Fitting a minibinder to the surface of ComFB

How does a small protein hold on to a surface where greasy side chains sit among long, flexible, charged ones? Covering the greasy parts pays, but covering a charge strips it of water, and the binder has to offer something in return. That is the problem posed by our site on competence protein ComFB, from a Leptospiraceae bacterium.

Here is the target sequence, which may be a single domain of the protein: MSNRIIRINEWTKNIVNFVEEDLRTQLREVIKDNPGWGWNQISIQDVYAYAMNQLAPIYGEKDLPPKIKYSEGELRSAISVAMKKINENPIHRLED

And here is the starting minibinder, 64 residues long: MSRITRQIYMLLRLWFEDDEEIWRQVEPELENASDETAREIFRRYVKLLSPDDAAVLTRIVDNQ

Computed backbone of the complex, before any changes:
């Protein structure tokens, strides 16, 4: 890798929504706990998008810890609600 | 891309999202892959995961 100088202002502009990373972490765990649930490109994207829409964003600087975060239980509950909603739409199952 | 290739793509993207170097290798390999080639690519990259994660993802892909 090249030895590039990384300007400090590039790092201070990295505002992220901490819920996204935390939710993806819990989504991986839910997939591991439910491997038979019909995970494909469409259903993964739909579950993630629906769950994200149920949660208020928590913005902060990428390299600093957030002051607040959703619990693992709250994140998993949002995913469970999303999975139930996707199951009520049989088009996703038929495409599988 | 076929259904299986899109599934493999999404699973590898989710598990390797924070490893930019690996993801940059995965994406072009999958772009024109046949189903059998996509499964071979999948088997190679899941070996980089913990044995537990590799087993679960393999079960998901093999259930197609």
């Amino acid at each position: 890798m090249s030895n590039r100088i990384i300007r400090i202002n590039e790092w201070t502009k990295n505002i992220v929504n901490f819920v996204e990373e935390d939710l993806r972490t819990q989504l991986r765990e839910v997939i591991k706990d439910n491997p038979g649930w019909g995970w494909n490109q469409i259903s993964i994207q739909d579950v993630y998008a629906y769950a994200m829409n149920q949660l208020a964003p928590i913005y902060g600087e990428k390299d600093l810890p957030p002051k607040i975060k959703y619990s693992e239980g709250e994140l998993r509950s949002a995913i469970s609600v999303a999975m139930k909603k996707i199951n009520e739409n049989p088009i996703h199952r038929l495409e599988d | 891309m076929s259904r299986i290739t899109r599934q493999i793509y999404m699973l590898l993207r989710l598990w390797f999202e924070d490893d930019e170097e690996i993801w940059r290798q995965v994406e072009p390999e999958l772009e024109n892959a046949s189903d059998e080639t996509a499964r071979e690519i999948f088997r190679r990259y899941v070996k980089l995961l913990s044995p537990d994660d590799a087993a679960v993802l393999t079960r998901i892909v093999d259930n197609q």

Every structure here is modelled, and every statement about binding is a prediction from that modelled interface, not a measurement.

At the start, the binder's first helix presents R3, R6, Q7, M10, L14 and W15 to the target. The following loop places E17 and D18 near target R24 and E21, and the fourth helix brings D53, V56, R59 and I60 to target K32 and P35. Each mutant makes one change to the best design so far, which I'll call the working design.

We begin in the first helix with R3F, which is predicted to be very unfavorable for binding. The arginine lies against target E95 and D96 and hydrogen-bonds to the D96 backbone. Phenylalanine cannot make that bond, and settles against target Q41 and I42 instead. The whole binder shifts, so that its Q7 meets target Q41 while its R59 and I60 leave target P35. We keep the arginine.

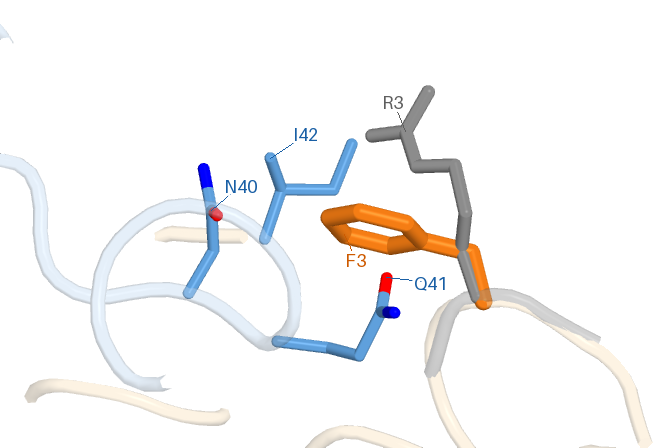
R3F near target N40, Q41 and I42, with the old binder laid onto the new pose, the old side chain in gray, the new one in orange and target residues in blue. In every panel, a dashed line is a polar contact in that particular model; only those that persist from model to model count as bonds in the text.

For L14Q, further along that helix, predicted binding is much lower. Leucine nestles against target R24, L27 and R28, and its backbone hydrogen-bonds to R28. With glutamine, the binder cannot be placed reliably, so we have no new contacts to read. I infer that a polar amide suits neither L27 nor the hydrocarbon stems of those arginines.

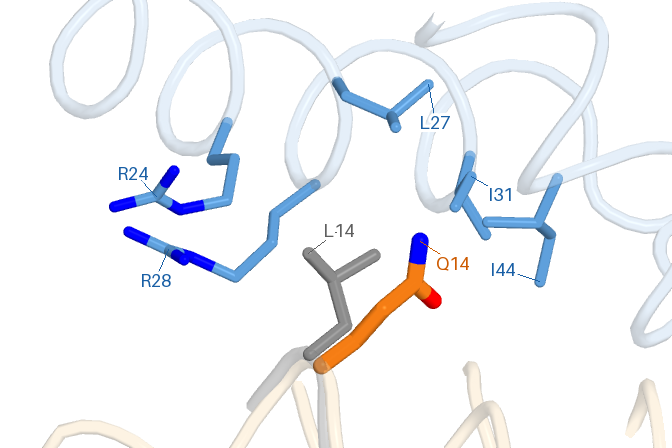
L14Q laid onto the earlier design's pose, with target R24, L27, R28, I31 and I44.

Following E17D, in the loop, the binder is expected to bind much more weakly. Glutamate rests on target R24 and forms salt bridges with both R24 and R28. Aspartate, one methylene shorter, retains only the bridge to R24. The charge is unchanged, so the likely problem is reach.

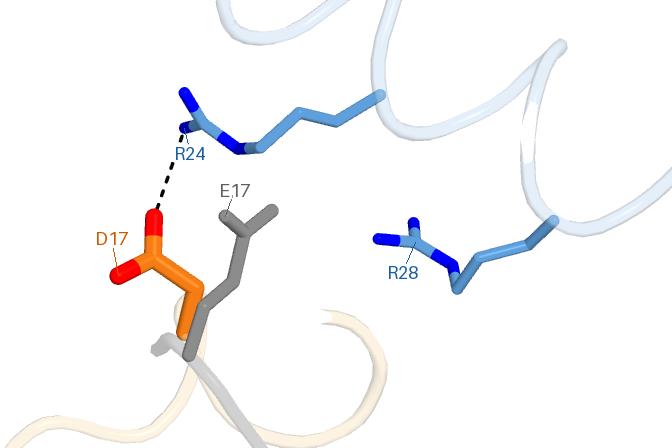
E17D beside target R24 and R28.

Back in the first helix, L11H makes predicted binding far weaker. This leucine only grazes target I44, yet the histidine mutant has no dependable bound arrangement. So slight a contact hardly explains the loss, though a rigid, polar ring may fit poorly here.

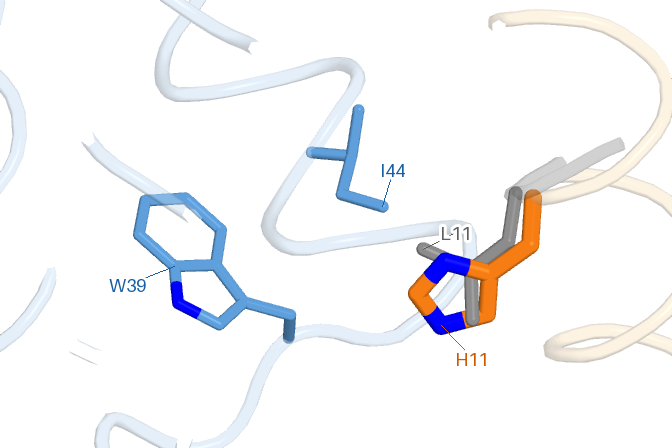
L11H laid onto the earlier design's pose, with target W39 and I44.

The D52T mutant should, by prediction, bind less avidly than the working design. Neither side chain at this fourth-helix position keeps in touch with the target, so the contacts offer no explanation. One possibility is that threonine, which branches close to the backbone, sits less comfortably in the helix.

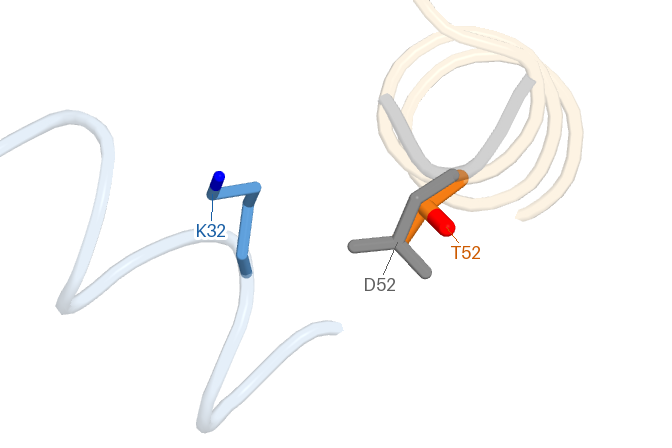
D52T shown with target K32.

L14S is computed to be strongly unfavorable for binding. Serine is small and polar, with little to lay against target R24, L27 and R28, and no trustworthy pose emerges. A long polar replacement and a short one have now both fared badly, which suggests that this spot needs leucine's nonpolar bulk.

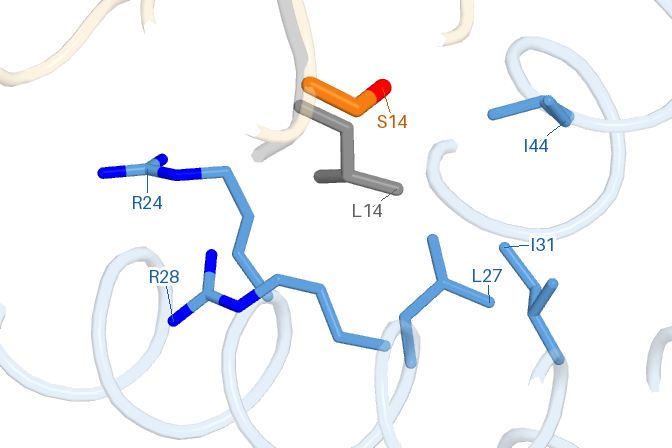
L14S laid onto the earlier design's pose, with target R24, L27, R28, I31 and I44.

For E17M, predicted binding to the target is higher. Methionine gives up the salt bridges to target R24 and R28 but still lies against R24. Elsewhere, binder R6 gains a salt bridge to target D96, binder L11 closes onto target I44, and binder D18 meets target E21. Taken with the aspartate result, this suggests that covering the stem of R24 matters more here than matching its charge. We carry E17M forward.

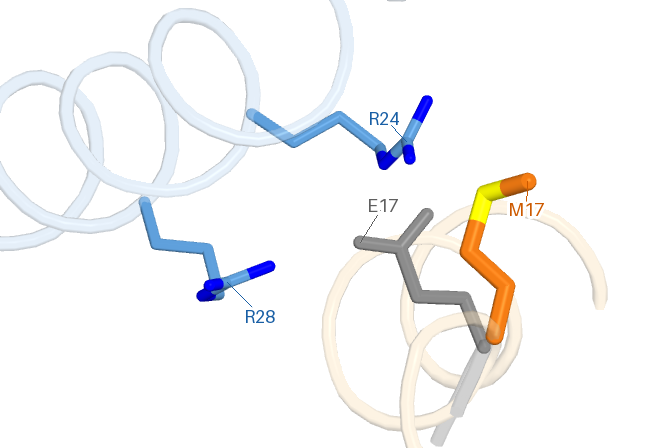
E17M beside target R24 and R28.

Following Q7Y, in the first helix, the binder is predicted to bind far more weakly. Tyrosine preserves glutamine's hydrogen bond to the backbone of target W39 and adds contact with target N40, but binder L11 comes off target I44. The large ring may be propping the helix away from the surface.

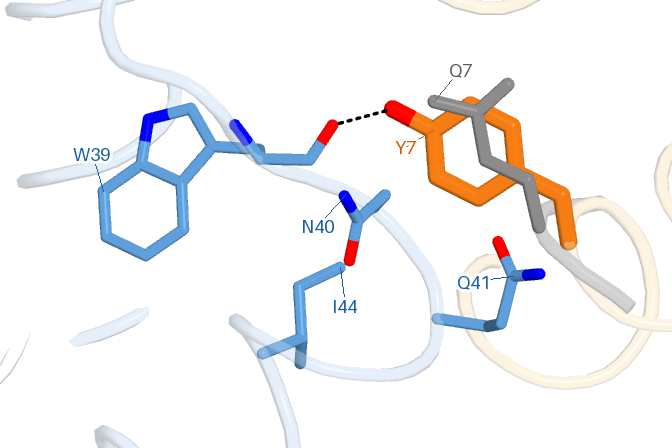
Q7Y among target W39, N40, Q41 and I44.

M17G makes modelled binding weaker. Without a side chain, position 17 lets go of target R24, and neighboring binder D18 no longer rests on target E21. Glycine may also loosen the loop. Again, a side chain long enough to lie along R24 seems to matter, and the methionine stays.

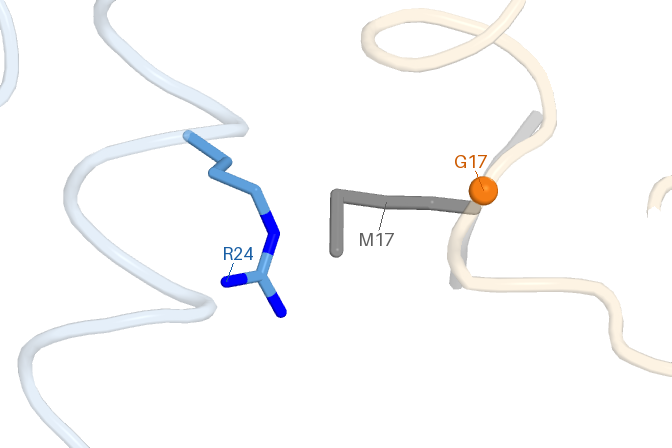
M17G shown with target R24.

The Q7N mutant is expected to bind the target more avidly than the working design. The shorter amide trades the hydrogen bond to the backbone of target W39 for one to the backbone of Q41, and tucks against N40. Binder Q64 now bonds to the W39 backbone, while binder R3 loses its packing against target D96 and binder I60 leaves target P35. The new hydrogen-bond arrangement plausibly outweighs those losses. Q7N joins E17M in the working design.

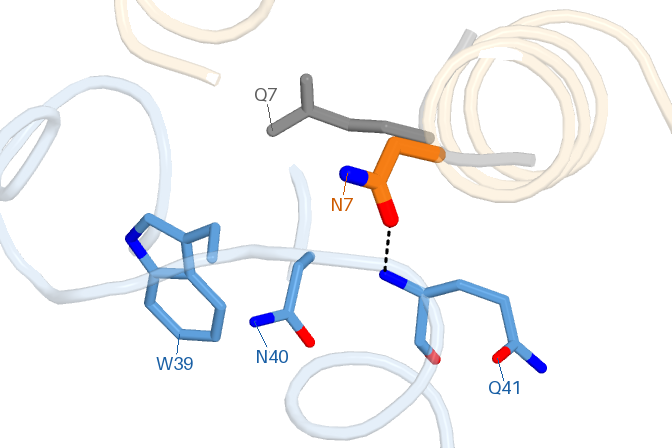
Q7N beside target W39, N40 and Q41.

I22T, in the second helix, is predicted to be unfavorable for binding. Neither residue has a lasting contact with the target, so the interface doesn't tell us why. A smaller, more polar side chain could weaken the packing among the binder's own helices.

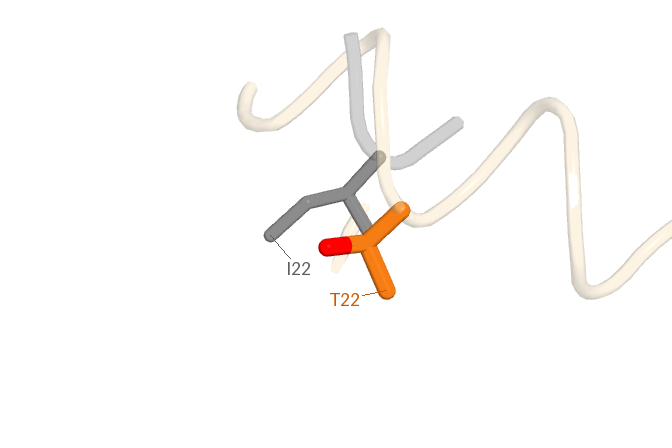
I22T, with no target residue close enough to be drawn.

For M1P, computed binding holds steady. The binder's first residue makes no consistent contact with the target as either methionine or proline, and proline's rigid backbone presumably costs little at the tip of a chain. With nothing gained, the working design keeps M1.

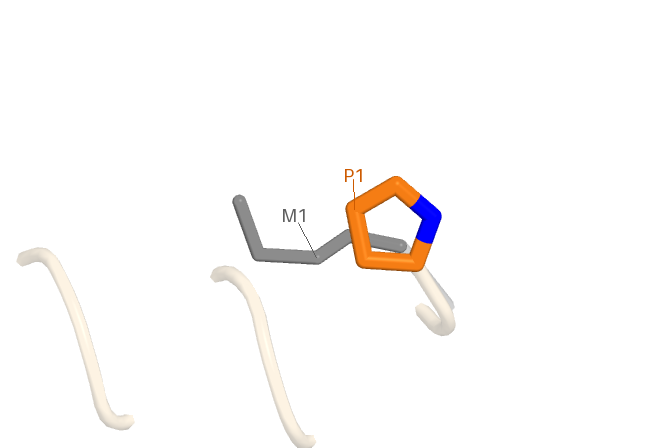
M1P, with no target residue near enough to appear.

Following D52E, the binder is expected to bind about as strongly as before. The longer side chain now reaches target K32, lying against it and forming a salt bridge that aspartate did not make. Perhaps the attraction only repays the cost of shedding water and ordering flexible side chains, especially as binder D53 already pairs with that lysine. We stay with D52.

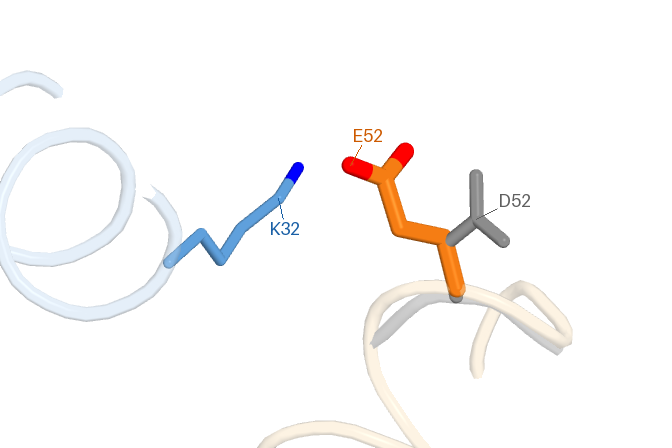
D52E shown with target K32.

E20Q, in the second helix, makes predicted binding essentially no different. Glutamate just brushes target K62, and glutamine has no regular partner. Elsewhere, binder R3 regains contact with target D96 and forms a salt bridge to it, without net benefit. The charge at position 20 looks dispensable, but the change is not adopted.

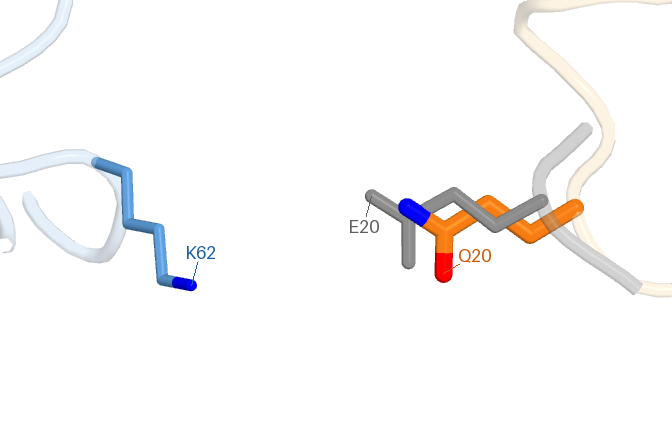
E20Q shown with target K62.

The D53Y mutant is predicted to bind far less avidly than the working design. This fourth-helix aspartate sits against target K32 and pairs with its charge. Tyrosine removes the negative charge and adds a bulky ring, and the binder's placement becomes uncertain. Either could be responsible, and this mutant cannot separate them.

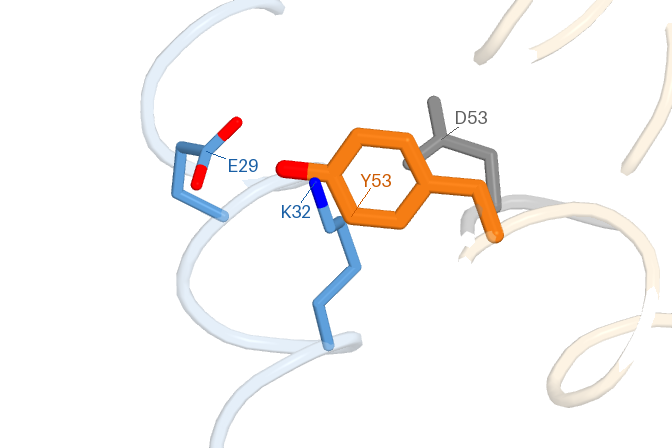
D53Y laid onto the earlier design's pose, with target E29 and K32.

Two turns along that helix, I60A is computed to be highly unfavorable for binding. In the working design, the isoleucine leans on target W39. Alanine leaves only a methyl group, and no convincing complex is found. The likely reason is the loss of nonpolar contact with the tryptophan.

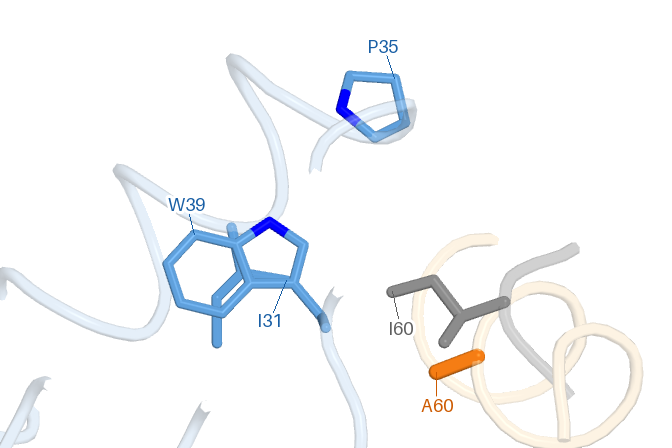
I60A with target I31, P35 and W39.

For R6I, in the first helix, predicted binding is much lower. Both arginine and isoleucine press against target Q41, so the contacts don't account for the difference. Arginine's length, its charge or its greater ease in a helix might each contribute.

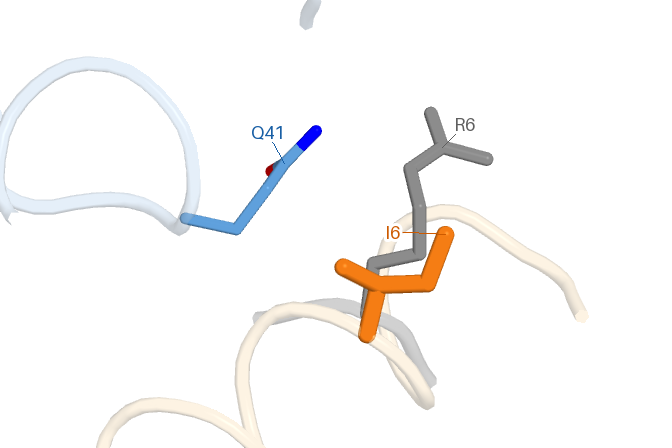
R6I beside target Q41.

Following L11V, the binder is modelled to bind about as strongly as before. The shorter valine only skims target I44, and binder Q64 loses its bond to target W39. In exchange, binder E20 forms a salt bridge with target K62, and binder R59 hydrogen-bonds to the backbone of target P35. Recalling histidine, I infer that aliphatic character matters more here than exact size. Leucine stays.

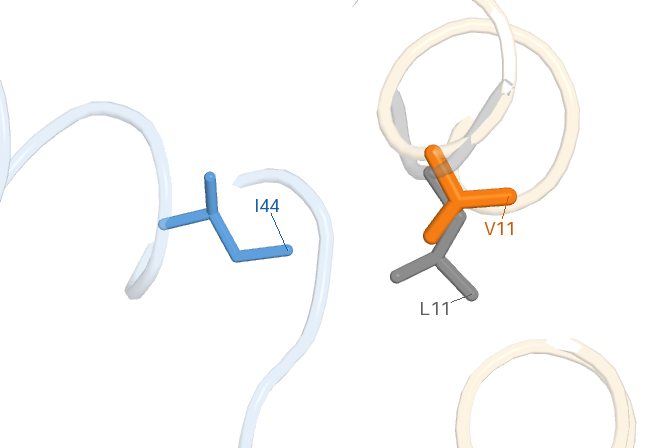
L11V shown with target I44.

I60L makes no real difference to predicted binding. Leucine rests on target W39 as isoleucine does. Binder R3 meets target D96 and binder E20 pairs with target K62, while binder L11 loses its hold on target I44 and binder Q64 its bond to W39. Set beside alanine, this suggests that nonpolar bulk counts for more than the branching pattern. We keep isoleucine.

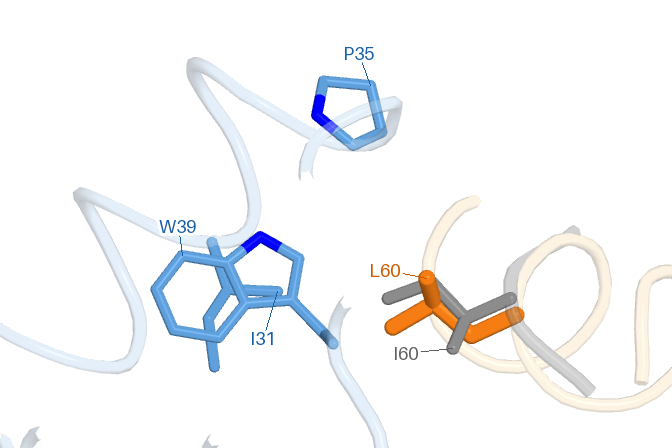
I60L with target I31, P35 and W39.

The best design overall, then, is Q7N+E17M, which is predicted to bind far better than the start and has a confidently modelled interface. Its sequence is: MSRITRNIYMLLRLWFMDDEEIWRQVEPELENASDETAREIFRRYVKLLSPDDAAVLTRIVDNQ

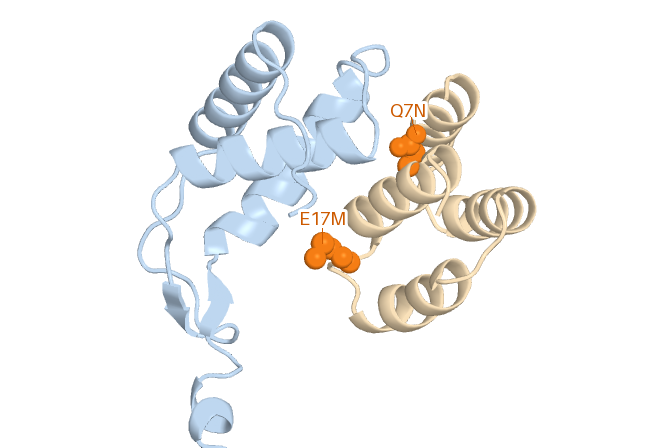
The whole final complex, with the target in pale blue, the binder in pale orange and the side chains changed by Q7N+E17M as orange spheres.

So what does this target want? The predictions favor a nonpolar face on the binder's first helix, with L14 against target R24, L27 and R28, and leucine or valine at position 11 near target I44. Binder M10 covers target Q41, I44 and Q45, and binder W15 covers target R28, I31 and K32, although neither position is tested here. Alongside that face, they favor arginine at position 6 and a short amide at 7 that bonds to the backbone of target Q41.

In the binder's loop, they favor a long, nonpolar methionine at 17 lying on target R24, while binder D18 supplies the salt bridges to R24 and R28 in the final model. On the fourth helix, they favor aspartate at 53 paired with target K32, which the untested binder V56 also touches, and isoleucine or leucine at 60 against target W39.

The changes to avoid in the binder, on these predictions, are polar side chains at 11 and 14, the aromatic rings tried at 3, 7 and 53, short side chains at 17 and 60, isoleucine at 6, and threonine at 22 or 52. Extra salt bridges around the rim bring no clear predicted gain. Charged as this surface is, the predictions chiefly favor side chains of the right length that cover its nonpolar parts, arginine stems included.